The target is an AP2/ERF domain-containing protein from Solanum commersonii.

Target sequence: MVSSKEKKDTKLLQENVKKYRGVRQRKWGRWVAEIRDVRMNKRRWLGSFNTALEAALAYDKAAIEIKGANAVTNIIEPPPKESHPIHQ

Starting binder: MVLIFKLGKHTLIFDIEEDGKISVFHNYEEVGSFYSLKEAIEAAKRAMRENGLKYRGEIKIEKEPNMPEEVRKRQEKLIREIIEEIKKV

A model of the two together, with the target as the first chain:
Amino acid sequence: MVSSKEKKDTKLLQENVKKYRGVRQRKWGRWVAEIRDVRMNKRRWLGSFNTALEAALAYDKAAIEIKGANAVTNIIEPPPKESHPIHQ
Amino acid sequence: MVLIFKLGKHTLIFDIEEDGKISVFHNYEEVGSFYSLKEAIEAAKRAMRENGLKYRGEIKIEKEPNMPEEVRKRQEKLIREIIEEIKKV
């Protein structure tokens, strides 16, 4: 597993492309974050935002809420598995 | 534009996309996506009835910064129609 620090550095290098997981820009300038829960085959609305970064952070929080340590995120480091024995 | 109803602890969202697709969410989970305003409204009403929800006068409209006036007027008309129908629940 790539360490969270190394993953964060990789994301910073790729930021010039302005592509974040779960984020799309609407035709007229808003940024939308959404996440698909494949277990339920349903799309979850996370919000619309003025910036791509805000949308990316919203996605990361939702991904961590759903998948915990297994989340694949844009910016936020997911928690380690052993540090969360009690579900939040 | 995005139209958001606050219905107590519940949230009902209409995401009105530029191609005419309207996606409806209840508590942030997709209820359905429709190209028919009537179908989108009926899906929202069903979600409200199934959960005992009523219009409570609290809405939020999230606009896009660069929307041409003709597009804005068209979506505002759709939004007024949605609000009038949701009030009937």
């Amino acid at each position: 597993m790539v360490s969270s620090k190394e993953k964060k550095d990789t994301k910073l290098l790729q930021e010039n492309v302005k592509k974040y997981r779960g984020v799309r820009q609407r035709k007229w300038g808003r940024w939308v974050a959404e996440i698909r829960d494949v277990r339920m085959n349903k799309r979850r609305w996370l919000g619309s935002f003025n910036t791509a970064l805000e949308a990316a952070l919203a996605y990361d929080k939702a991904a961590i809420e759903i998948k915990g340590a297994n989340a694949v995120t844009n910016i936020i480091e997911p928690p380690p598995k052993e540090s969360h024995p009690i579900h939040q | 534009m995005v139209l958001i109803f606050k219905l107590g602890k519940h949230t009902l969202i209409f995401d009105i996309e530029e191609d005419g697709k309207i996606s409806v969410f209840h508590n942030y989970e997709e209820v359905g996506s429709f190209y028919s305003l009537k179908e989108a409204i009926e899906a929202a009403k069903r979600a409200m009835r199934e959960n005992g929800l009523k219009y409570r006068g609290e809405i939020k409209i999230e606009k896009e910064p660069n929307m041409p006036e003709e597009v804005r007027k068209r979506q505002e008309k759709l939004i007024r129609e949605i609000i009038e129908e949701i009030k009937k629940v």

All structures and binding outcomes described here come from computed predictions, and none has been measured.

The first step is E30A. Binder Glu30, in strand 4, pairs its backbone with target Arg43, lies against that side chain and forms a salt bridge with it. The edit is predicted to be deleterious. Alanine keeps only the backbone pairing, which suggests that the glutamate side chain adds something the backbone cannot supply.

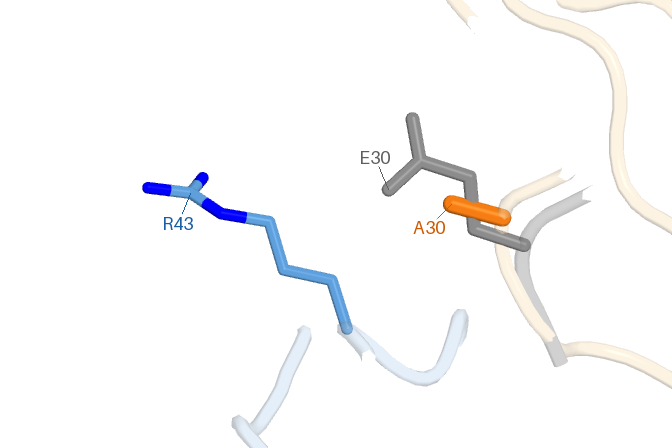
E30A beside target Arg43, with the old side chain in gray, the new one in orange and target residues in blue. Only one of the repeated predictions is pictured each time, with dashes for its possible hydrogen bonds; the text goes by what most predictions agree on, which may be fewer bonds.

Next comes E64N+M67L, in a binder loop. Glu64 lies against target Arg26, Trp28 and Arg30, forms a salt bridge with Arg26 and hydrogen-bonds to the Trp28 backbone, while Met67 rests on Trp28. The modelled interaction gets much weaker. No reliable pose emerges, so the new contacts cannot be read. Removing an acid from between arginines is a plausible cause, but the edits cannot be separated.

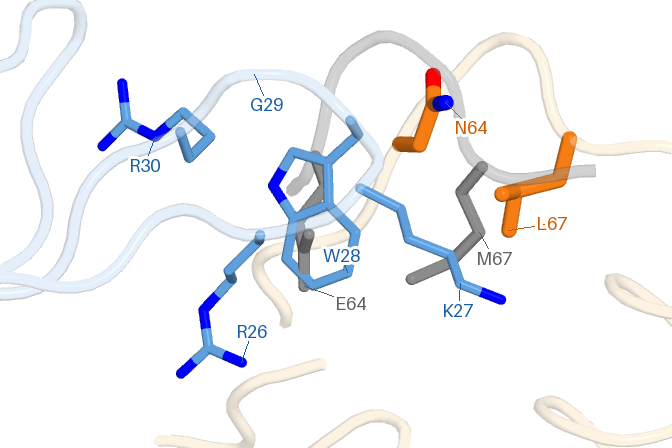
E64N+M67L with target Arg26, Lys27, Trp28, Gly29 and Arg30.

E50K reverses a charge in binder helix 1, where Glu50 has no lasting contact with the target. The edit is predicted to be neutral. Lysine makes no stable contact either, and the position probably lies too far from the interface for its charge to matter.

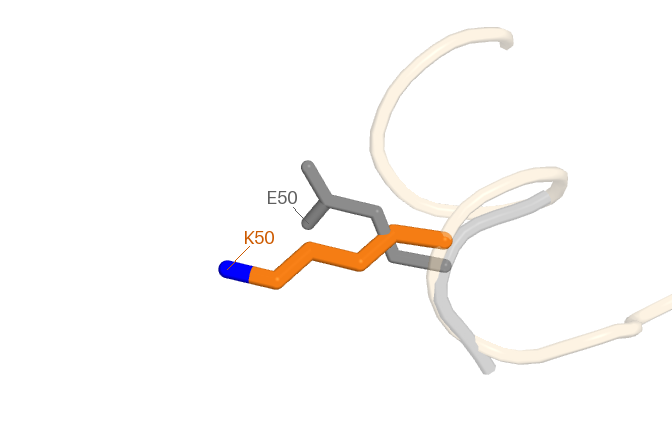
E50K, with no target residue near enough to draw.

In E58K+N66K, binder Glu58 starts without a persistent target contact, and Asn66 pairs its backbone with target Trp28. The pair is predicted to be tolerated. Lys58 stays clear of the target and Lys66 only grazes Trp28. Elsewhere, binder Val2 reaches target Arg26, and binder Asp15 nears the like-charged target Glu34. The backbone pairing at 66 seems dispensable, unless these shifts offset its loss.

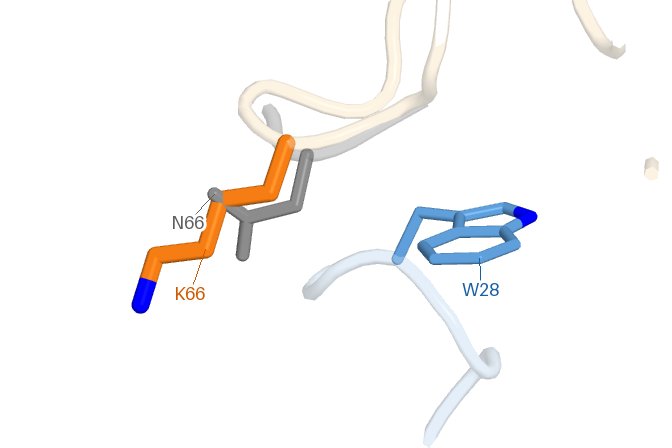
N66K beside target Trp28.

E30G+E64D alters the binder glutamates that form salt bridges with target Arg43 and Arg26, respectively. This design is predicted to bind worse. Gly30 retains only its backbone pairing. Asp64 keeps its salt bridge and packing but loses the hydrogen bond to the Trp28 backbone, perhaps because it is shorter. Given E30A, the glycine could account for the decline alone.

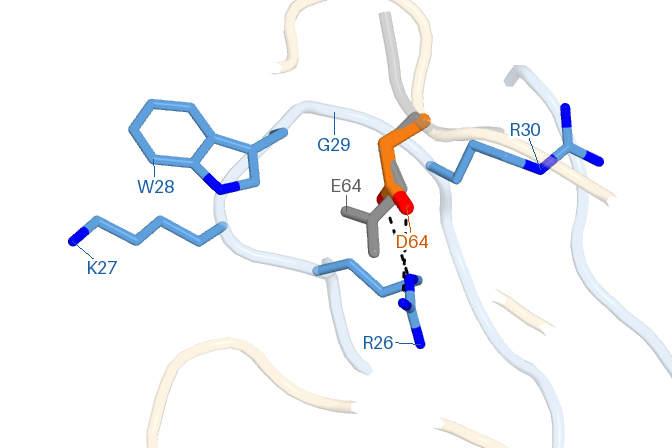
E64D with target Arg26, Lys27, Trp28, Gly29 and Arg30.

The following step, E62T, replaces a strand 5 glutamate that forms a salt bridge with target Arg30 and a hydrogen bond with target Ser48. The modelled interaction weakens. Threonine hardly reaches either partner, so length and negative charge both seem useful here.

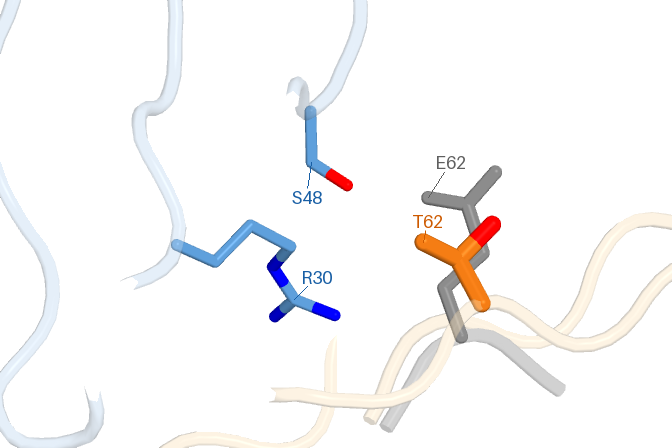
E62T with target Arg30 and Ser48.

E18V changes a binder loop residue that leans on target Lys27. The variant is predicted to bind more weakly. Valine contacts target Trp28 instead, and this nonpolar contact apparently does not make up for removing a flexible, acidic side chain beside a lysine.

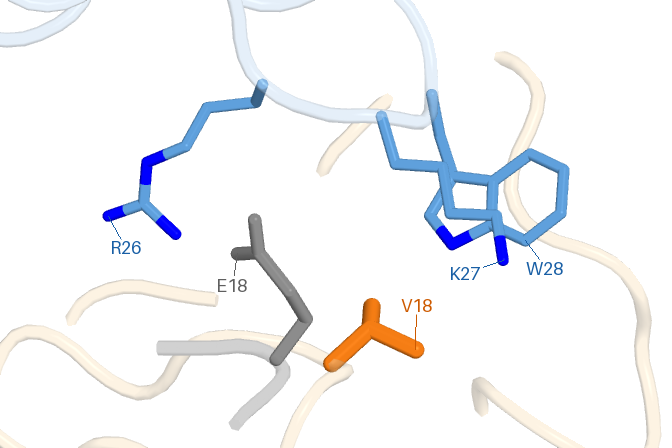
E18V with target Arg26, Lys27 and Trp28.

With I13L, the edit falls in binder strand 2, where Ile13 sits against target Trp45. The design is predicted to bind much more tightly and becomes the current lead, so Leu13 is carried forward. Leucine touches the same tryptophan, and the contacts alone do not explain the gain. Its branch point lies farther from the backbone, which may let it fit the indole ring better.

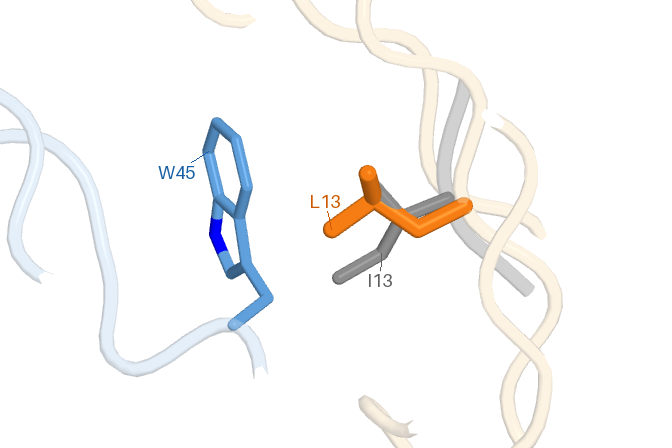
I13L against target Trp45.

F25L+M67R is made on this new lead. Binder Phe25, in strand 3, contacts target Arg43 and Trp45, and Met67 contacts target Trp28. The combination is predicted to be strongly damaging. Leu25 keeps only Trp45, while Arg67 still touches Trp28. Target Arg43 also loses its packing with binder Glu30 and its hydrogen bond with binder Ser33, although it is no longer close to the like-charged binder Lys21. The phenyl ring may help hold Arg43 in place, but adding an arginine near a basic surface could also be costly.

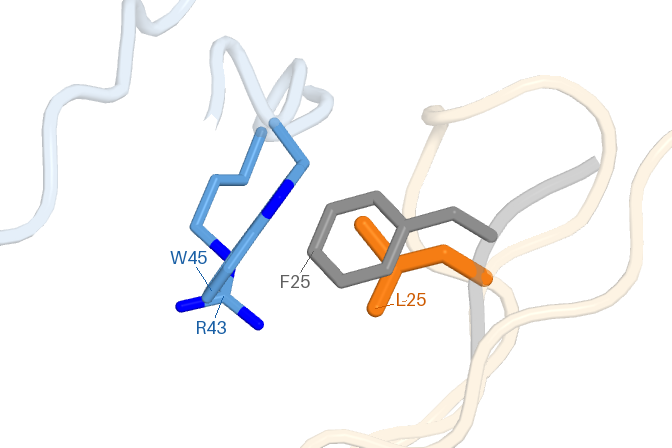
F25L with target Arg43 and Trp45.

K63R swaps one basic residue for another at a binder loop position that only brushes target Arg30. The modelled interaction becomes far weaker than that of the current lead. Arg63 finds no steady partner. Binder Met1 gains a backbone hydrogen bond to target Arg26, but the hydrogen bonds from binder Ser33 to Arg43 and binder Glu62 to Ser48 disappear, as does Glu64's packing on Arg26. These scattered changes suggest a shifted pose, which the local contacts do not explain.

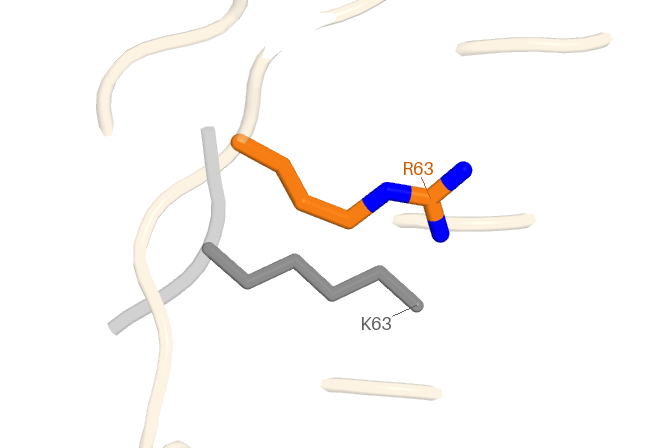
K63R with the old binder overlaid on the new pose and no target residue close enough to draw.

In H26F+E29Y, binder His26 has no regular target contact, and Glu29, in strand 4, just skims target Arg43. The pair is predicted to be beneficial, and both edits join Leu13 in the current lead. Phe26 stays off the target. Tyr29 hydrogen-bonds to target Asp37 and lies against Asp37, Met40, Lys42 and Arg44, while binder Lys21 is no longer near Arg43. A ring tipped with a hydroxyl suits this mix of long side chains and a carboxylate. Tyrosine is thus the likelier contributor, though neither edit is tested alone.

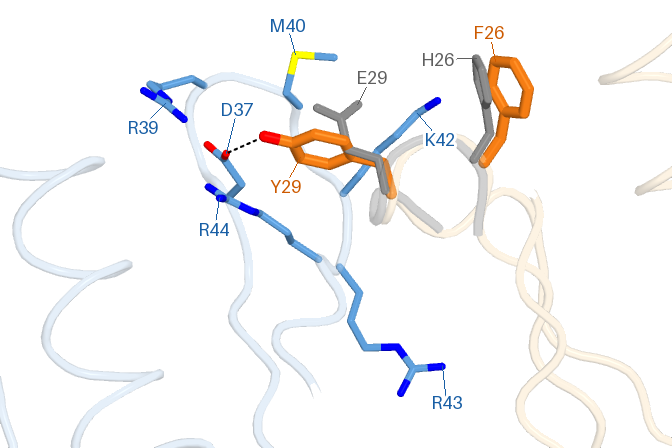
H26F+E29Y with target Asp37, Arg39, Met40, Lys42, Arg43 and Arg44.

The next step is I16D+F25L. Binder Ile16 makes a backbone hydrogen bond to target Arg26, and Phe25 now rests on target Trp45. The result is predicted to bind far worse. Leu25 still meets Trp45, but Asp16 scarcely touches Arg26. Binder Glu17 gains packing and a salt bridge with Arg26, and Glu64 bonds to the target Gly29 backbone. Meanwhile, binder Asp15 loses its salt bridge with Arg24, Glu18 leaves Lys27, and Ser33 loses its bond to Arg43. Both designs containing F25L fare badly, which casts suspicion on it without isolating it.

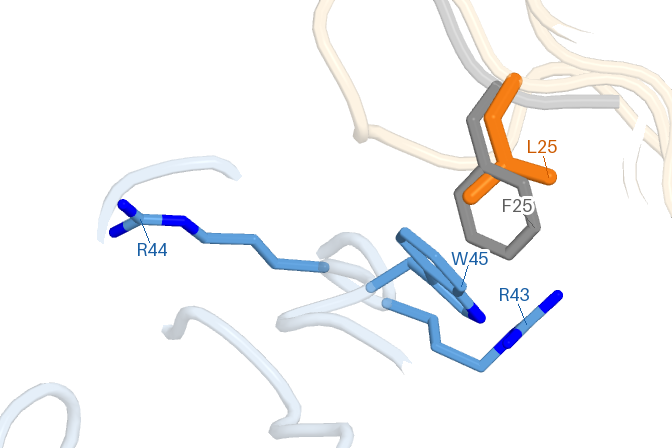
F25L with target Arg43, Arg44 and Trp45.

L13V+E30W changes the binder leucine on target Trp45 and the glutamate paired with target Arg43. The edits are predicted to be highly deleterious. Val13 still touches Trp45. Trp30 keeps the backbone pairing and packing but cannot form the salt bridge, and binder Ser33 again loses its hydrogen bond. Valine, smaller than leucine and branched like isoleucine, may fit less well, compounding the missing charge.

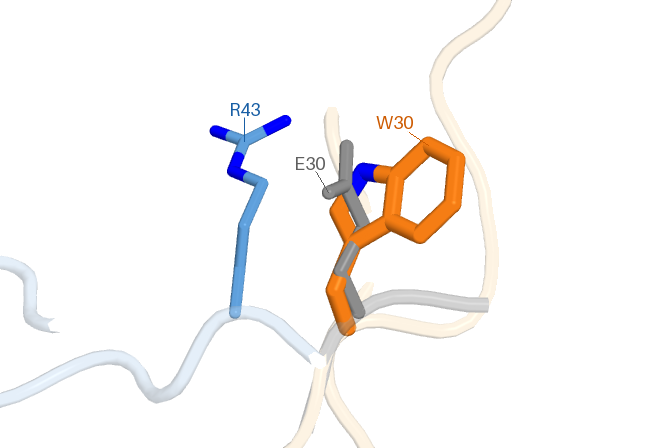
E30W beside target Arg43.

For E18N+Y28D, binder Glu18 starts against target Lys27 and Trp28, while binder Tyr28 pairs its backbone with target Trp45 and packs against it. Predicted binding is essentially unchanged, and the current lead stays. Asn18 keeps both neighbours and adds a hydrogen bond to Trp28. Asp28 preserves the backbone pairing without the packing. Either the tyrosine ring matters little or the edits offset each other. Taken with E18V, this hints that position 18 needs polarity more than charge.

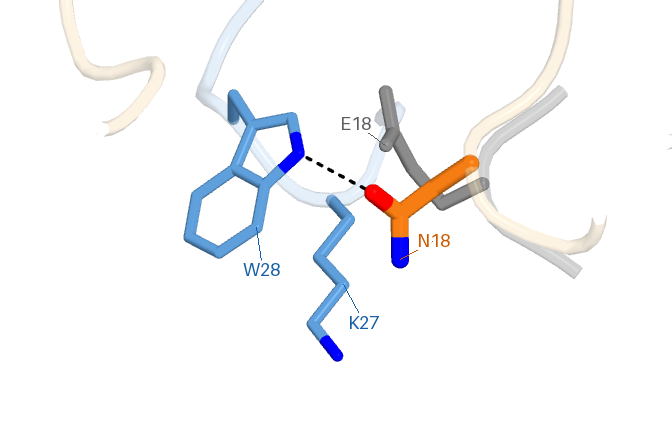
E18N with target Lys27 and Trp28.

Y29W enlarges the binder ring that hydrogen-bonds to target Asp37 and also contacts Met40, Lys42 and Arg44. This variant is predicted to bind more weakly. Tryptophan still touches Asp37, Met40 and Arg44 but loses the hydrogen bond and the Lys42 contact, while binder Pro65 picks up target Gly29. The tyrosine's hydroxyl and shape seem more valuable than extra aromatic surface.

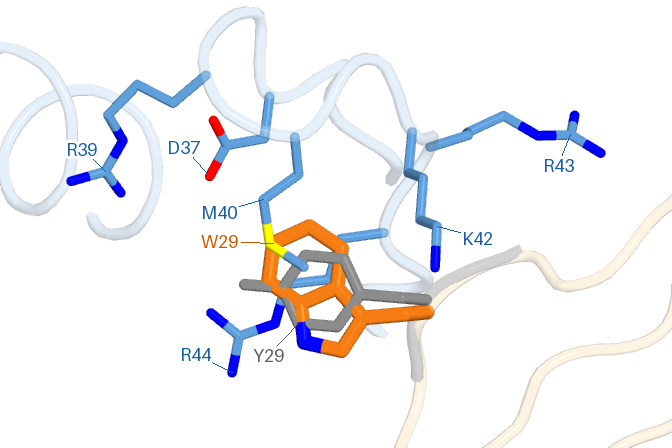
Y29W with target Asp37, Arg39, Met40, Lys42, Arg43 and Arg44.

E17Y+E30V removes the binder glutamates that form salt bridges with target Arg24 and Arg43, respectively. The modelled interaction gets weaker. Tyr17 lies against target Arg26 instead, and Val30 keeps only backbone pairing and packing. Binder Ser33 loses its bond to Arg43, and binder Asp15 approaches target Glu34. Nonpolar contact appears to be a poor substitute for charge pairing, though each edit's share is unknown.

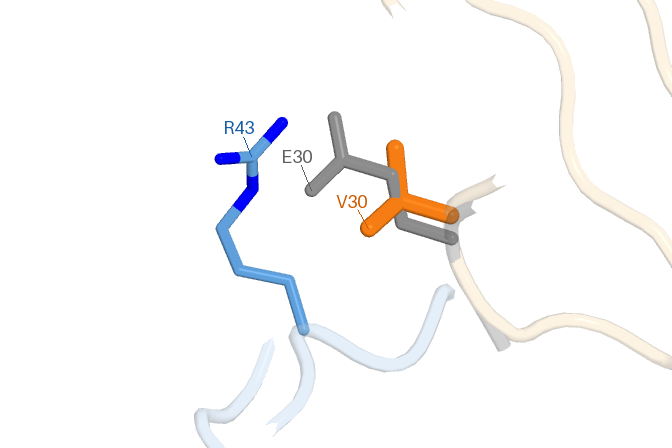
E30V beside target Arg43.

The best design overall carries I13L+H26F+E29Y. It has a confidently modelled interface and is predicted to bind much better than the start.

Final binder: MVLIFKLGKHTLLFDIEEDGKISVFFNYYEVGSFYSLKEAIEAAKRAMRENGLKYRGEIKIEKEPNMPEEVRKRQEKLIREIIEEIKKV

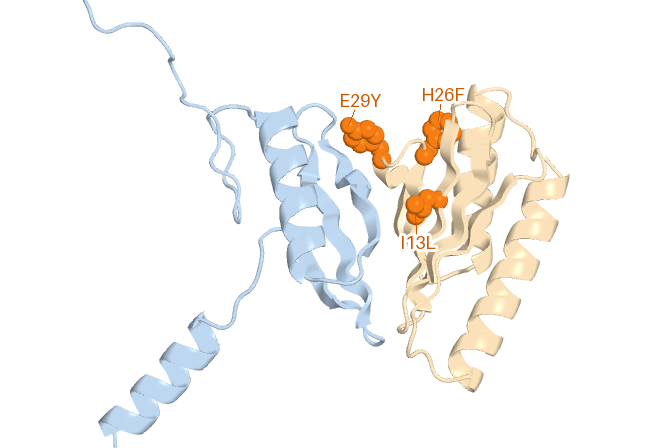
The final complex, with the target in pale blue, the binder in pale orange and side chains that differ from the start as orange spheres.

For this target, the predictions favor a binder that pairs its backbone with Arg43 and Trp45 and covers the Trp45 ring with hydrophobic side chains. Leucine is preferred at binder position 13, alongside Val2 and Phe25. Tyrosine at 29 suits the patch around target Asp37, Met40, Lys42 and Arg44 better than tryptophan does.

They also favor acids facing the target's arginines: Glu30 at Arg43, Asp15 and Glu17 at Arg24, and Asp15 and Glu64 at Arg26. Glu62 is worth keeping, although in the final model it bonds to target Ser48 without its earlier salt bridge to Arg30. Single edits support Glu30 and Glu62, while the case for the other acids rests on contacts or combined edits. Binder Ser33 supports Arg43, the Ile16 backbone holds Arg26, and a polar residue at 18, together with Met67 and Pro68, meets the target's Lys27–Trp28 loop.

The models argue against removing the charge at binder position 30, shortening Glu62, placing valine at 18 or arginine at 63 and, less certainly, shrinking Phe25 or disturbing Ile16 and Glu64. Positions 50, 58 and 66 appear more forgiving.